# Designing a minibinder for a thioredoxin-dependent peroxiredoxin

The target is a thioredoxin-dependent peroxiredoxin from Gammaproteobacteria.

Target sequence: MLTINQSAPNFSLYDAHDILHKLDDYKGHWLVIYFYPKDNTPGCTKEACALRDNSAKFEDLNTRIIGISTDNSKSHLNFSQNQNLNFTLLADPKGEVSKAYEALFKLGPVKFSKRHSFIIDPTGKIAKIYRSVSPSTHSQELIDDLQQLQAEFNRQ

Starting binder: MEERFDREKAKKEFYEEMLPAFLRLGFDKEKAKKLVDKIVYEMVEQFDEDMTYEDAELMFRMAKSPILRLALRKLLEELQ

The predicted pose of the binder on its target:
Amino acid sequence: MLTINQSAPNFSLYDAHDILHKLDDYKGHWLVIYFYPKDNTPGCTKEACALRDNSAKFEDLNTRIIGISTDNSKSHLNFSQNQNLNFTLLADPKGEVSKAYEALFKLGPVKFSKRHSFIIDPTGKIAKIYRSVSPSTHSQELIDDLQQLQAEFNRQ
Amino acid sequence: MEERFDREKAKKEFYEEMLPAFLRLGFDKEKAKKLVDKIVYEMVEQFDEDMTYEDAELMFRMAKSPILRLALRKLLEELQ
């Protein structure tokens, strides 16, 4: 079971433009990882748009956002274009990263990412885990928690 | 509208949606009940206790077709 201050599970996944992203690429920044079930569905759209609308606040907090689902890169490109998203979507079609983050729903051949979120600190360690995500309020919840976590991190 | 997921209500609703589909696939009533109950239980056990009902419904809807297709494949194998 994943715990706070544990090294985050690695990932190596392609974005909507088939560019490879790794966890190490985000070190030095705070990172929000947003797992979600499926592109272009109401709850996933609501959450993604709220994250997009708050992008300036996340930038001010030295925070990068990535979304991960089991959809492929083409689906992610369409979703990003349809909603004018301004953060990176990564494809996990085999569900291996979702499983490593304990965010995989799997039943036979069916694989979807659960709506879980993680905050990863600049050293690559898990700072916060969200297993009860409410799409309408999660963006503000992340901003408030990032401010608190960063204050604590900077005191060390 | 972020209702908390109610496991018992969800089991009942998923069962009531899936059972007619399995009967249309040719399972007798008692076999269909046992299969659907097992499938719904296994699905619900993977849902987080406090997830939204919308997410649980989304996952159920997306999973239903492959499960029904698997059940049909098993039935056809038994006829050979």
């Amino acid at each position: 079971m994943l715990t706070i201050n544990q090294s985050a599970p690695n990932f190596s996944l392609y974005d909507a433009h088939d560019i490879l992203h790794k966890l190490d690429d985000y070190k030095g920044h705070w990172l929000v990882i947003y797992f979600y079930p499926k592109d272009n569905t109401p709850g996933c759209t609501k959450e993604a748009c709220a994250l997009r609308d708050n992008s300036a606040k996340f930038e001010d907090l030295n925070t990068r956002i990535i979304g991960i689902s089991t959809d492929n890169s083409k689906s992610h490109l369409n979703f990003s274009q349809n909603q004018n998203l301004n953060f990176t979507l990564l494809a996990d079609p085999k569900g291996e990263v979702s499983k490593a983050y304990e965010a995989l729903f799997k039943l036979g051949p069916v694989k979807f990412s659960k709506r879980h979120s993680f905050i990863i600190d600049p050293t690559g360690k898990i700072a916060k885990i969200y297993r009860s995500v409410s799409p309408s309020t999660h963006s503000q919840e992340l901003i408030d928690d990032l401010q608190q976590l960063q204050a604590e991190f900077n005191r060390q | 509208m972020e209702e908390r997921f109610d496991r018992e209500k969800a089991k009942k609703e998923f069962y009531e949606e899936m059972l007619p589909a399995f009967l249309r696939l040719g399972f007798d009533k008692e076999k269909a009940k046992k299969l659907v109950d097992k499938i719904v239980y296994e699905m619900v056990e993977q849902f987080d206790e406090d997830m939204t009902y919308e997410d649980a419904e989304l996952m159920f809807r997306m999973a239903k077709s492959p499960i029904l297709r698997l059940a049909l494949r098993k039935l056809l194998e038994e006829l050979q």

All structures and binding changes here are computed predictions, not experimental observations.

## Variant 1

Problem: Binder Asp50 hydrogen-bonds through its backbone to target Ser132, and binder Met62 packs against target Lys38 and Phe112. What follows from Asp50 to Val with Met62 to Ala?

Solution: Computed binding goes down sharply, and no reliable binding arrangement emerges. Either substitution could be responsible.

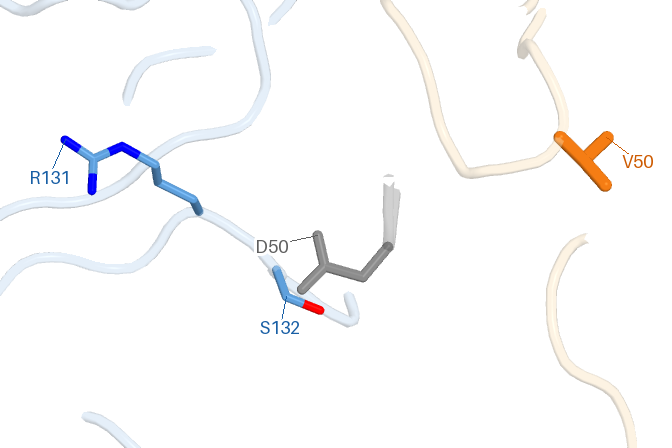
Asp50 to Val near target Arg131 and Ser132, binders superimposed, with the old side chain gray, the new one orange and target residues blue. Only one of the repeated predictions is pictured each time, with dashes for its possible hydrogen bonds; the description keeps to bonds found in a majority of the models.

## Variant 2

Problem: What does Met62 to Phe do alone, in the same spot against target Lys38 and Phe112?

Solution: This is a much poorer predicted binder, again with no trustworthy placement. A rigid ring may not fit where a flexible chain does.

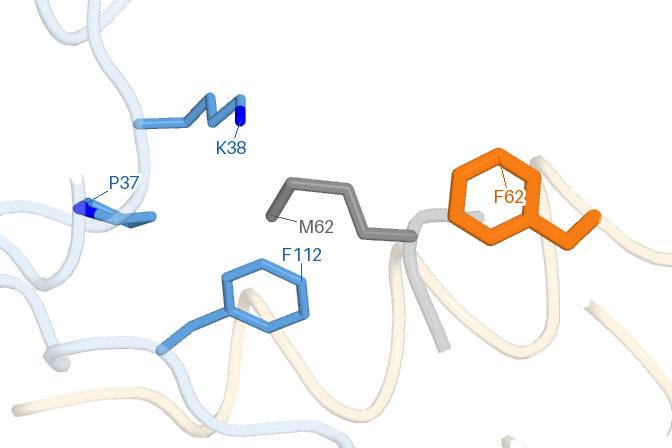
Met62 to Phe near target Pro37, Lys38 and Phe112, binders superimposed.

## Variant 3

Problem: Binder Thr52, in a loop, only grazes target Val133. How does Thr52 to Leu fare?

Solution: Computed binding goes up, making this the best design so far. Leu52 packs against target Arg115 and Pro135, probably burying more nonpolar surface. Among other adjustments, binder Arg4 gains a hydrogen bond to target Ser134.

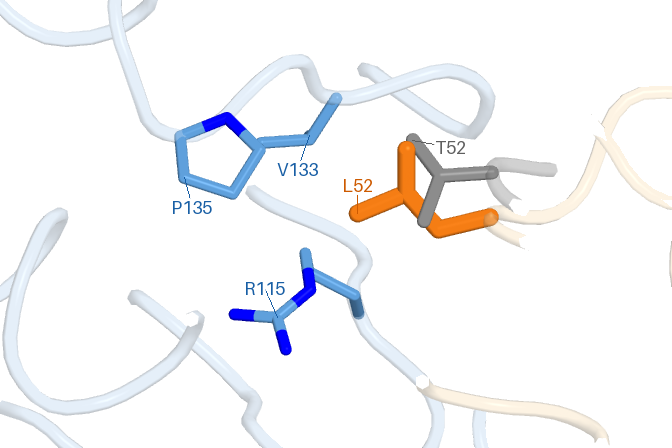
Thr52 to Leu beside target Arg115, Val133 and Pro135.

## Variant 4

Problem: Binder Asp48 forms a salt bridge with target Lys114 and a hydrogen bond with His116, while binder Ala63 touches target Val110. What about Asp48 to Glu with Ala63 to Val?

Solution: The pair is predicted to stabilize the complex, and both are kept. Glu48 retains the polar links and packs against target His116 and Arg131. Val63 reaches target Phe105 and Leu107 as well as Val110. Added reach could help at either site.

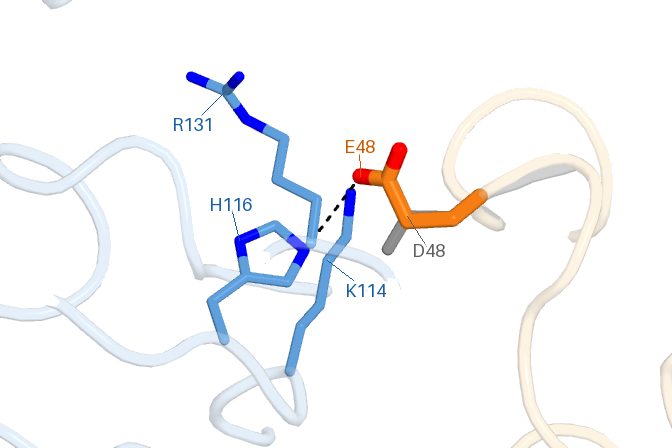
Asp48 to Glu beside target Lys114, His116 and Arg131.

## Variant 5

Problem: Binder Glu2 hydrogen-bonds to target Ser134 and Ser136, binder Glu42 grazes target Leu107, and binder Met59 rests on target Pro37, Phe105 and Phe112. What results from Glu2 to Val, Glu42 to Tyr and Met59 to Tyr?

Solution: Computed binding falls steeply. Val2 loses the serine bonds, Tyr42 stays peripheral, and Tyr59 keeps the packing while adding a hydrogen bond to the backbone of target Ser113. The lost bonds are a plausible cause, though no substitution is isolated.

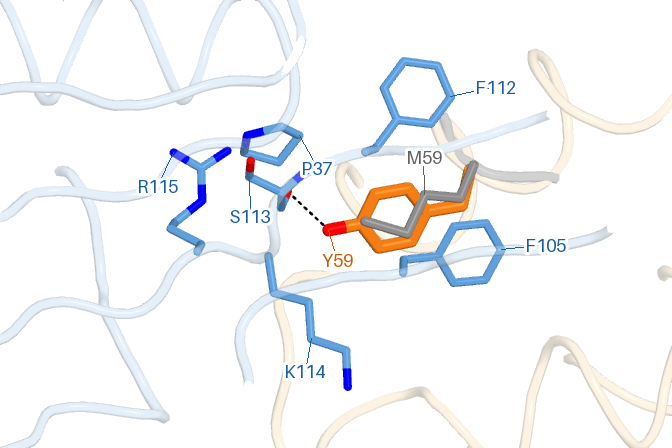
Met59 to Tyr among target Pro37, Phe105, Phe112 and Ser113.

## Variant 6

Problem: Binder Glu2 bonds to those target serines, and binder Glu48 to target Lys114 and His116. What happens with Glu2 to Tyr and Glu48 to Tyr?

Solution: The result is a far poorer predicted binder. Tyr2 packs against target Lys46 and Pro135 without the serine bonds. Tyr48 trades its salt bridge and histidine bond for packing and a bond to the backbone of target Arg115. Rings apparently cannot replace both carboxylates.

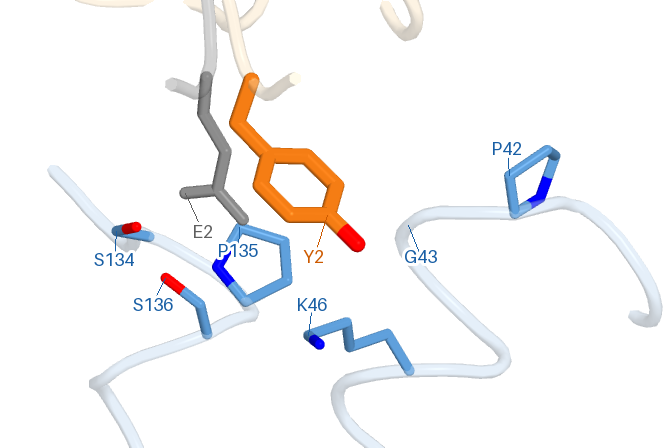
Glu2 to Tyr near target Lys46, Ser134, Pro135 and Ser136.

## Variant 7

Problem: Binder Met18 has no lasting target contact, binder Met62 touches target Phe112, and binder Pro66 touches target Val110. How do Met18 to Leu, Met62 to Glu and Pro66 to Ala perform together?

Solution: The variant is a better predicted binder, so all three carry forward. Leu18 makes no steady contact, Glu62 still packs against target Phe112, and Ala66 brushes target Pro109 and Val110. Binder Glu54 gains a salt bridge to target Arg115. Removing proline may steady the helix, but the credit cannot be divided.

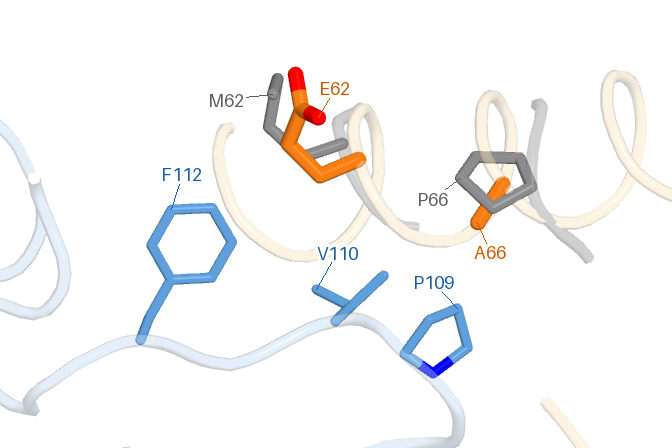
Met62 to Glu and Pro66 to Ala near target Pro109, Val110 and Phe112.

## Variant 8

Problem: Binder Met59 lies against target Pro37, Phe105 and Phe112. What does Met59 to Ile do?

Solution: Computed binding is about level, and Met59 stays. Ile59 loses target Pro37 but keeps both phenylalanines, which may be the contacts that matter.

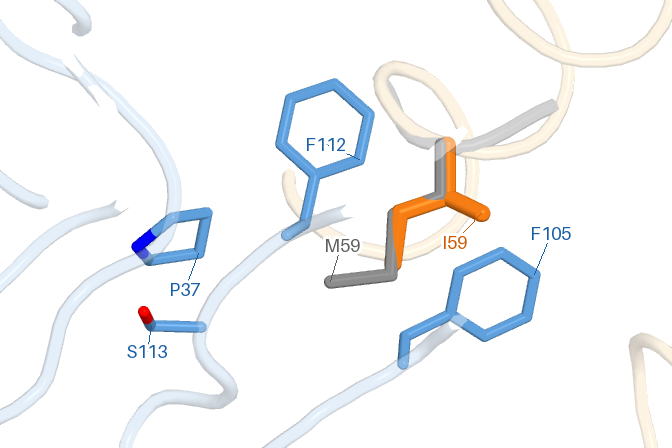
Met59 to Ile beside target Pro37, Phe105 and Phe112.

## Variant 9

Problem: Binder Leu58 packs against target Lys38 and Phe112. What is the effect of Leu58 to Ile?

Solution: Predicted stability hardly moves, so Leu58 remains. Ile58 keeps both contacts and adds target Thr41, while binder Glu54 exchanges its salt bridge for packing against target Pro42. These changes may offset each other.

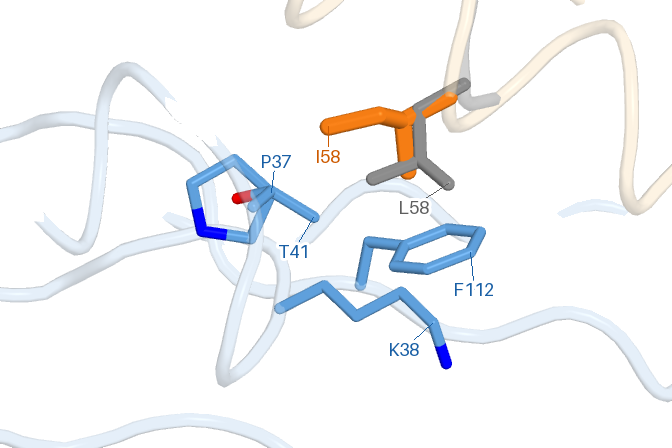
Leu58 to Ile beside target Lys38, Thr41 and Phe112.

## Variant 10

Problem: Binder Asp55 touches target Pro37 and forms a salt bridge with Arg115. How does Asp55 to Tyr fare?

Solution: It is predicted to destabilize the complex severely, leaving no dependable binding arrangement. Tyrosine removes the charge that pairs with the arginine and may also crowd the site.

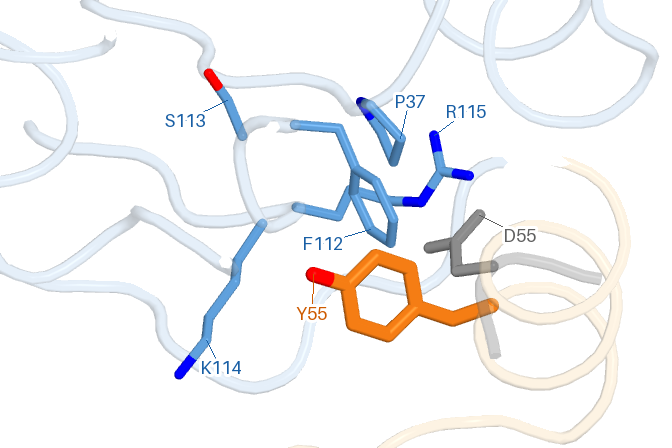
Asp55 to Tyr near target Pro37 and Arg115.

## Variant 11

Problem: Binder Gln46 packs against target Phe105 and hydrogen-bonds to the backbone of Lys106, while its own backbone bonds to target Lys114. What comes of Gln46 to Phe?

Solution: Computed binding goes down markedly. Phe46 packs against target Pro37, Phe105, Phe112 and Lys114, but both hydrogen bonds vanish. The binder shifts, and its Glu2 loses bonds too. Glutamine probably holds the alignment in a way that extra packing cannot.

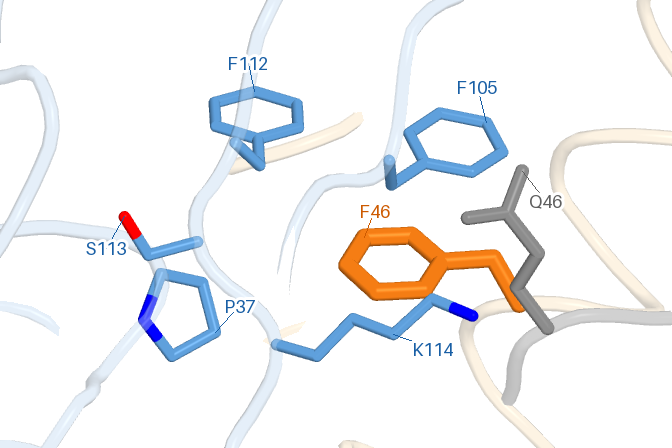
Gln46 to Phe near target Pro37, Phe105, Phe112 and Lys114, binders superimposed.

## Variant 12

Problem: Binder Ile67, in the third helix, now has no steady target contact. What does Ile67 to Phe do?

Solution: Computed binding goes up, and this becomes the best design so far. Phe67 lies against target Leu107 and Gly108, and binder Ala66 settles against target Pro109. The larger ring likely spans a gap to this nonpolar stretch.

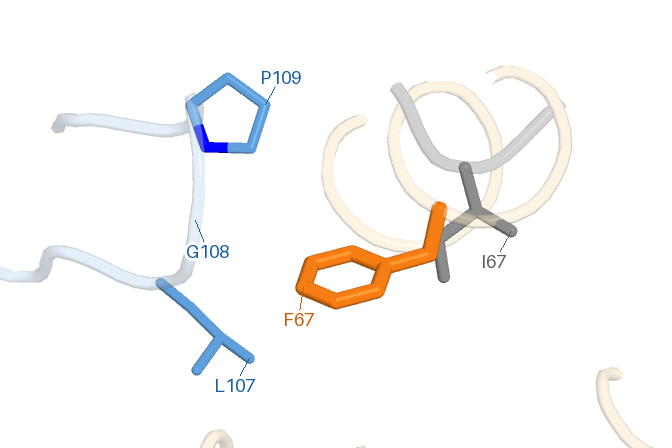
Ile67 to Phe beside target Leu107, Gly108 and Pro109.

## Variant 13

Problem: Binder Glu16, in the first helix, makes no lasting target contact. What follows from Glu16 to Lys?

Solution: Predicted binding is essentially unchanged, and Glu16 stays. Lys16 is also away from the target, which probably explains why reversing the charge matters little.

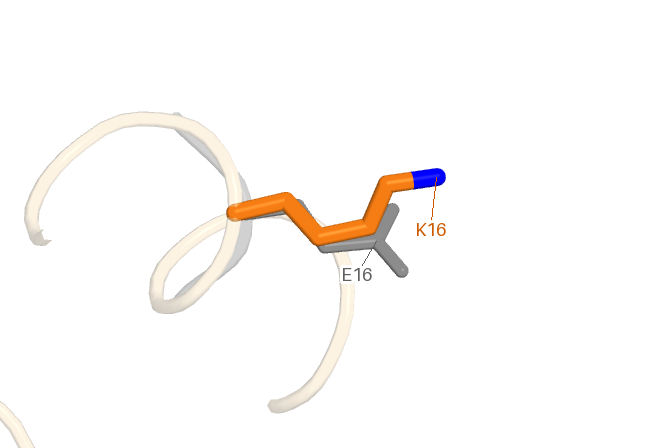
Glu16 to Lys, with no target residue close enough to draw.

## Variant 14

Problem: Binder Ala21 has no steady target contact, binder Glu62 touches target Val110 and Phe112, and binder Val63 sits on target Phe105, Leu107 and Val110. What about Ala21 to Gly, Glu62 to Met and Val63 to Ala?

Solution: Together they are predicted to destabilize the complex greatly. Gly21 stays off the interface and Met62 keeps the same partners, but Ala63 barely reaches target Leu107 and Val110. Lost packing is a likely cause, although glycine could also weaken the first helix.

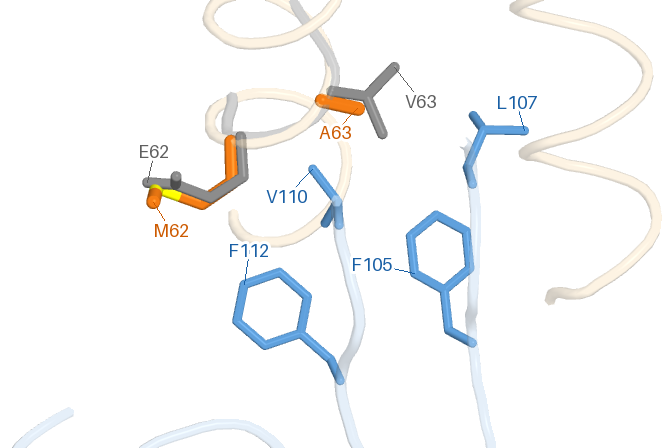
Val63 to Ala and Glu62 to Met near target Phe105, Leu107, Val110 and Phe112.

## Variant 15

Problem: Binder Phe27 and Tyr53 lack steady target contacts, while binder Val63 packs against target Phe105, Leu107 and Val110. How do Phe27 to Met, Tyr53 to Glu and Val63 to Thr fare?

Solution: This is a much poorer predicted binder. Met27 and Glu53 remain off the interface, Thr63 only skims the nonpolar patch, and binder Glu2 loses its bonds to target Ser136. A hydroxyl may suit the patch badly, or losing two aromatics may disturb the binder's fold.

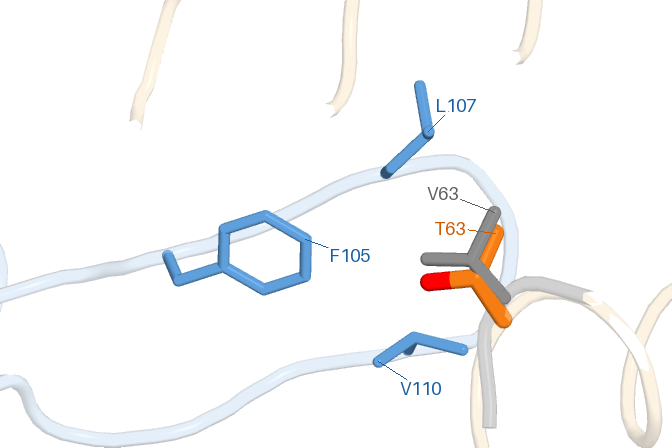
Val63 to Thr beside target Phe105, Leu107 and Val110.

## Variant 16

Problem: Binder Met59 still touches target Pro37, Phe105 and Phe112. With binder Phe67 present, what does Met59 to Ile do?

Solution: Computed binding again holds steady, and Met59 is retained. Ile59 keeps the target phenylalanines, though binder Glu62 and Phe67 each lose some packing. Either nonpolar side chain seems adequate.

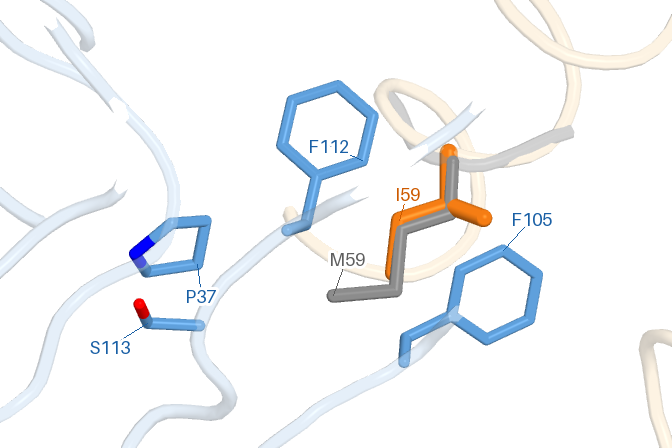
Met59 to Ile near target Pro37, Phe105, Phe112 and Ser113.

## The final design

Variant 12 is the best overall and a far better predicted binder than the start, with a confidently modelled interface. It carries Met18 to Leu, Asp48 to Glu, Thr52 to Leu, Met62 to Glu, Ala63 to Val, Pro66 to Ala and Ile67 to Phe.

Final binder: MEERFDREKAKKEFYEELLPAFLRLGFDKEKAKKLVDKIVYEMVEQFEEDMLYEDAELMFREVKSAFLRLALRKLLEELQ

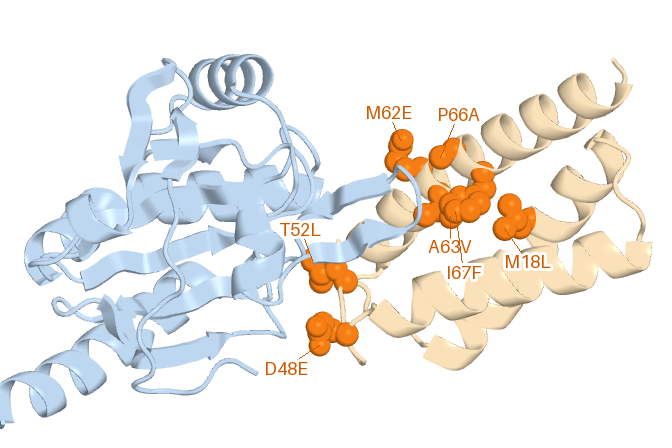
The final complex, with the target pale blue, the binder pale orange and side chains that differ from the start as orange spheres.

## What this target wants

The predictions favor nonpolar cover for target Phe105, Leu107, Val110 and Phe112, supplied by Leu or Ile at binder 58, Met or Ile at 59, Val at 63 and Phe at 67. Binder Leu52 adds packing against target Arg115 and Pro135.

They also favor keeping the polar anchors: binder Asp55 with target Arg115, binder Gln46 with target Lys106 and Lys114, binder Glu48 with target Lys114 and His116, and binder Glu2 with target Ser136. The evidence is clearest for 46 and 55, each tested alone.

They disfavor Phe at binder 46 or 62 and Tyr at 55. Losing the acids at 2 and 48, or placing Ala or Thr at 63, also looks unfavorable, though those substitutions come only in combinations.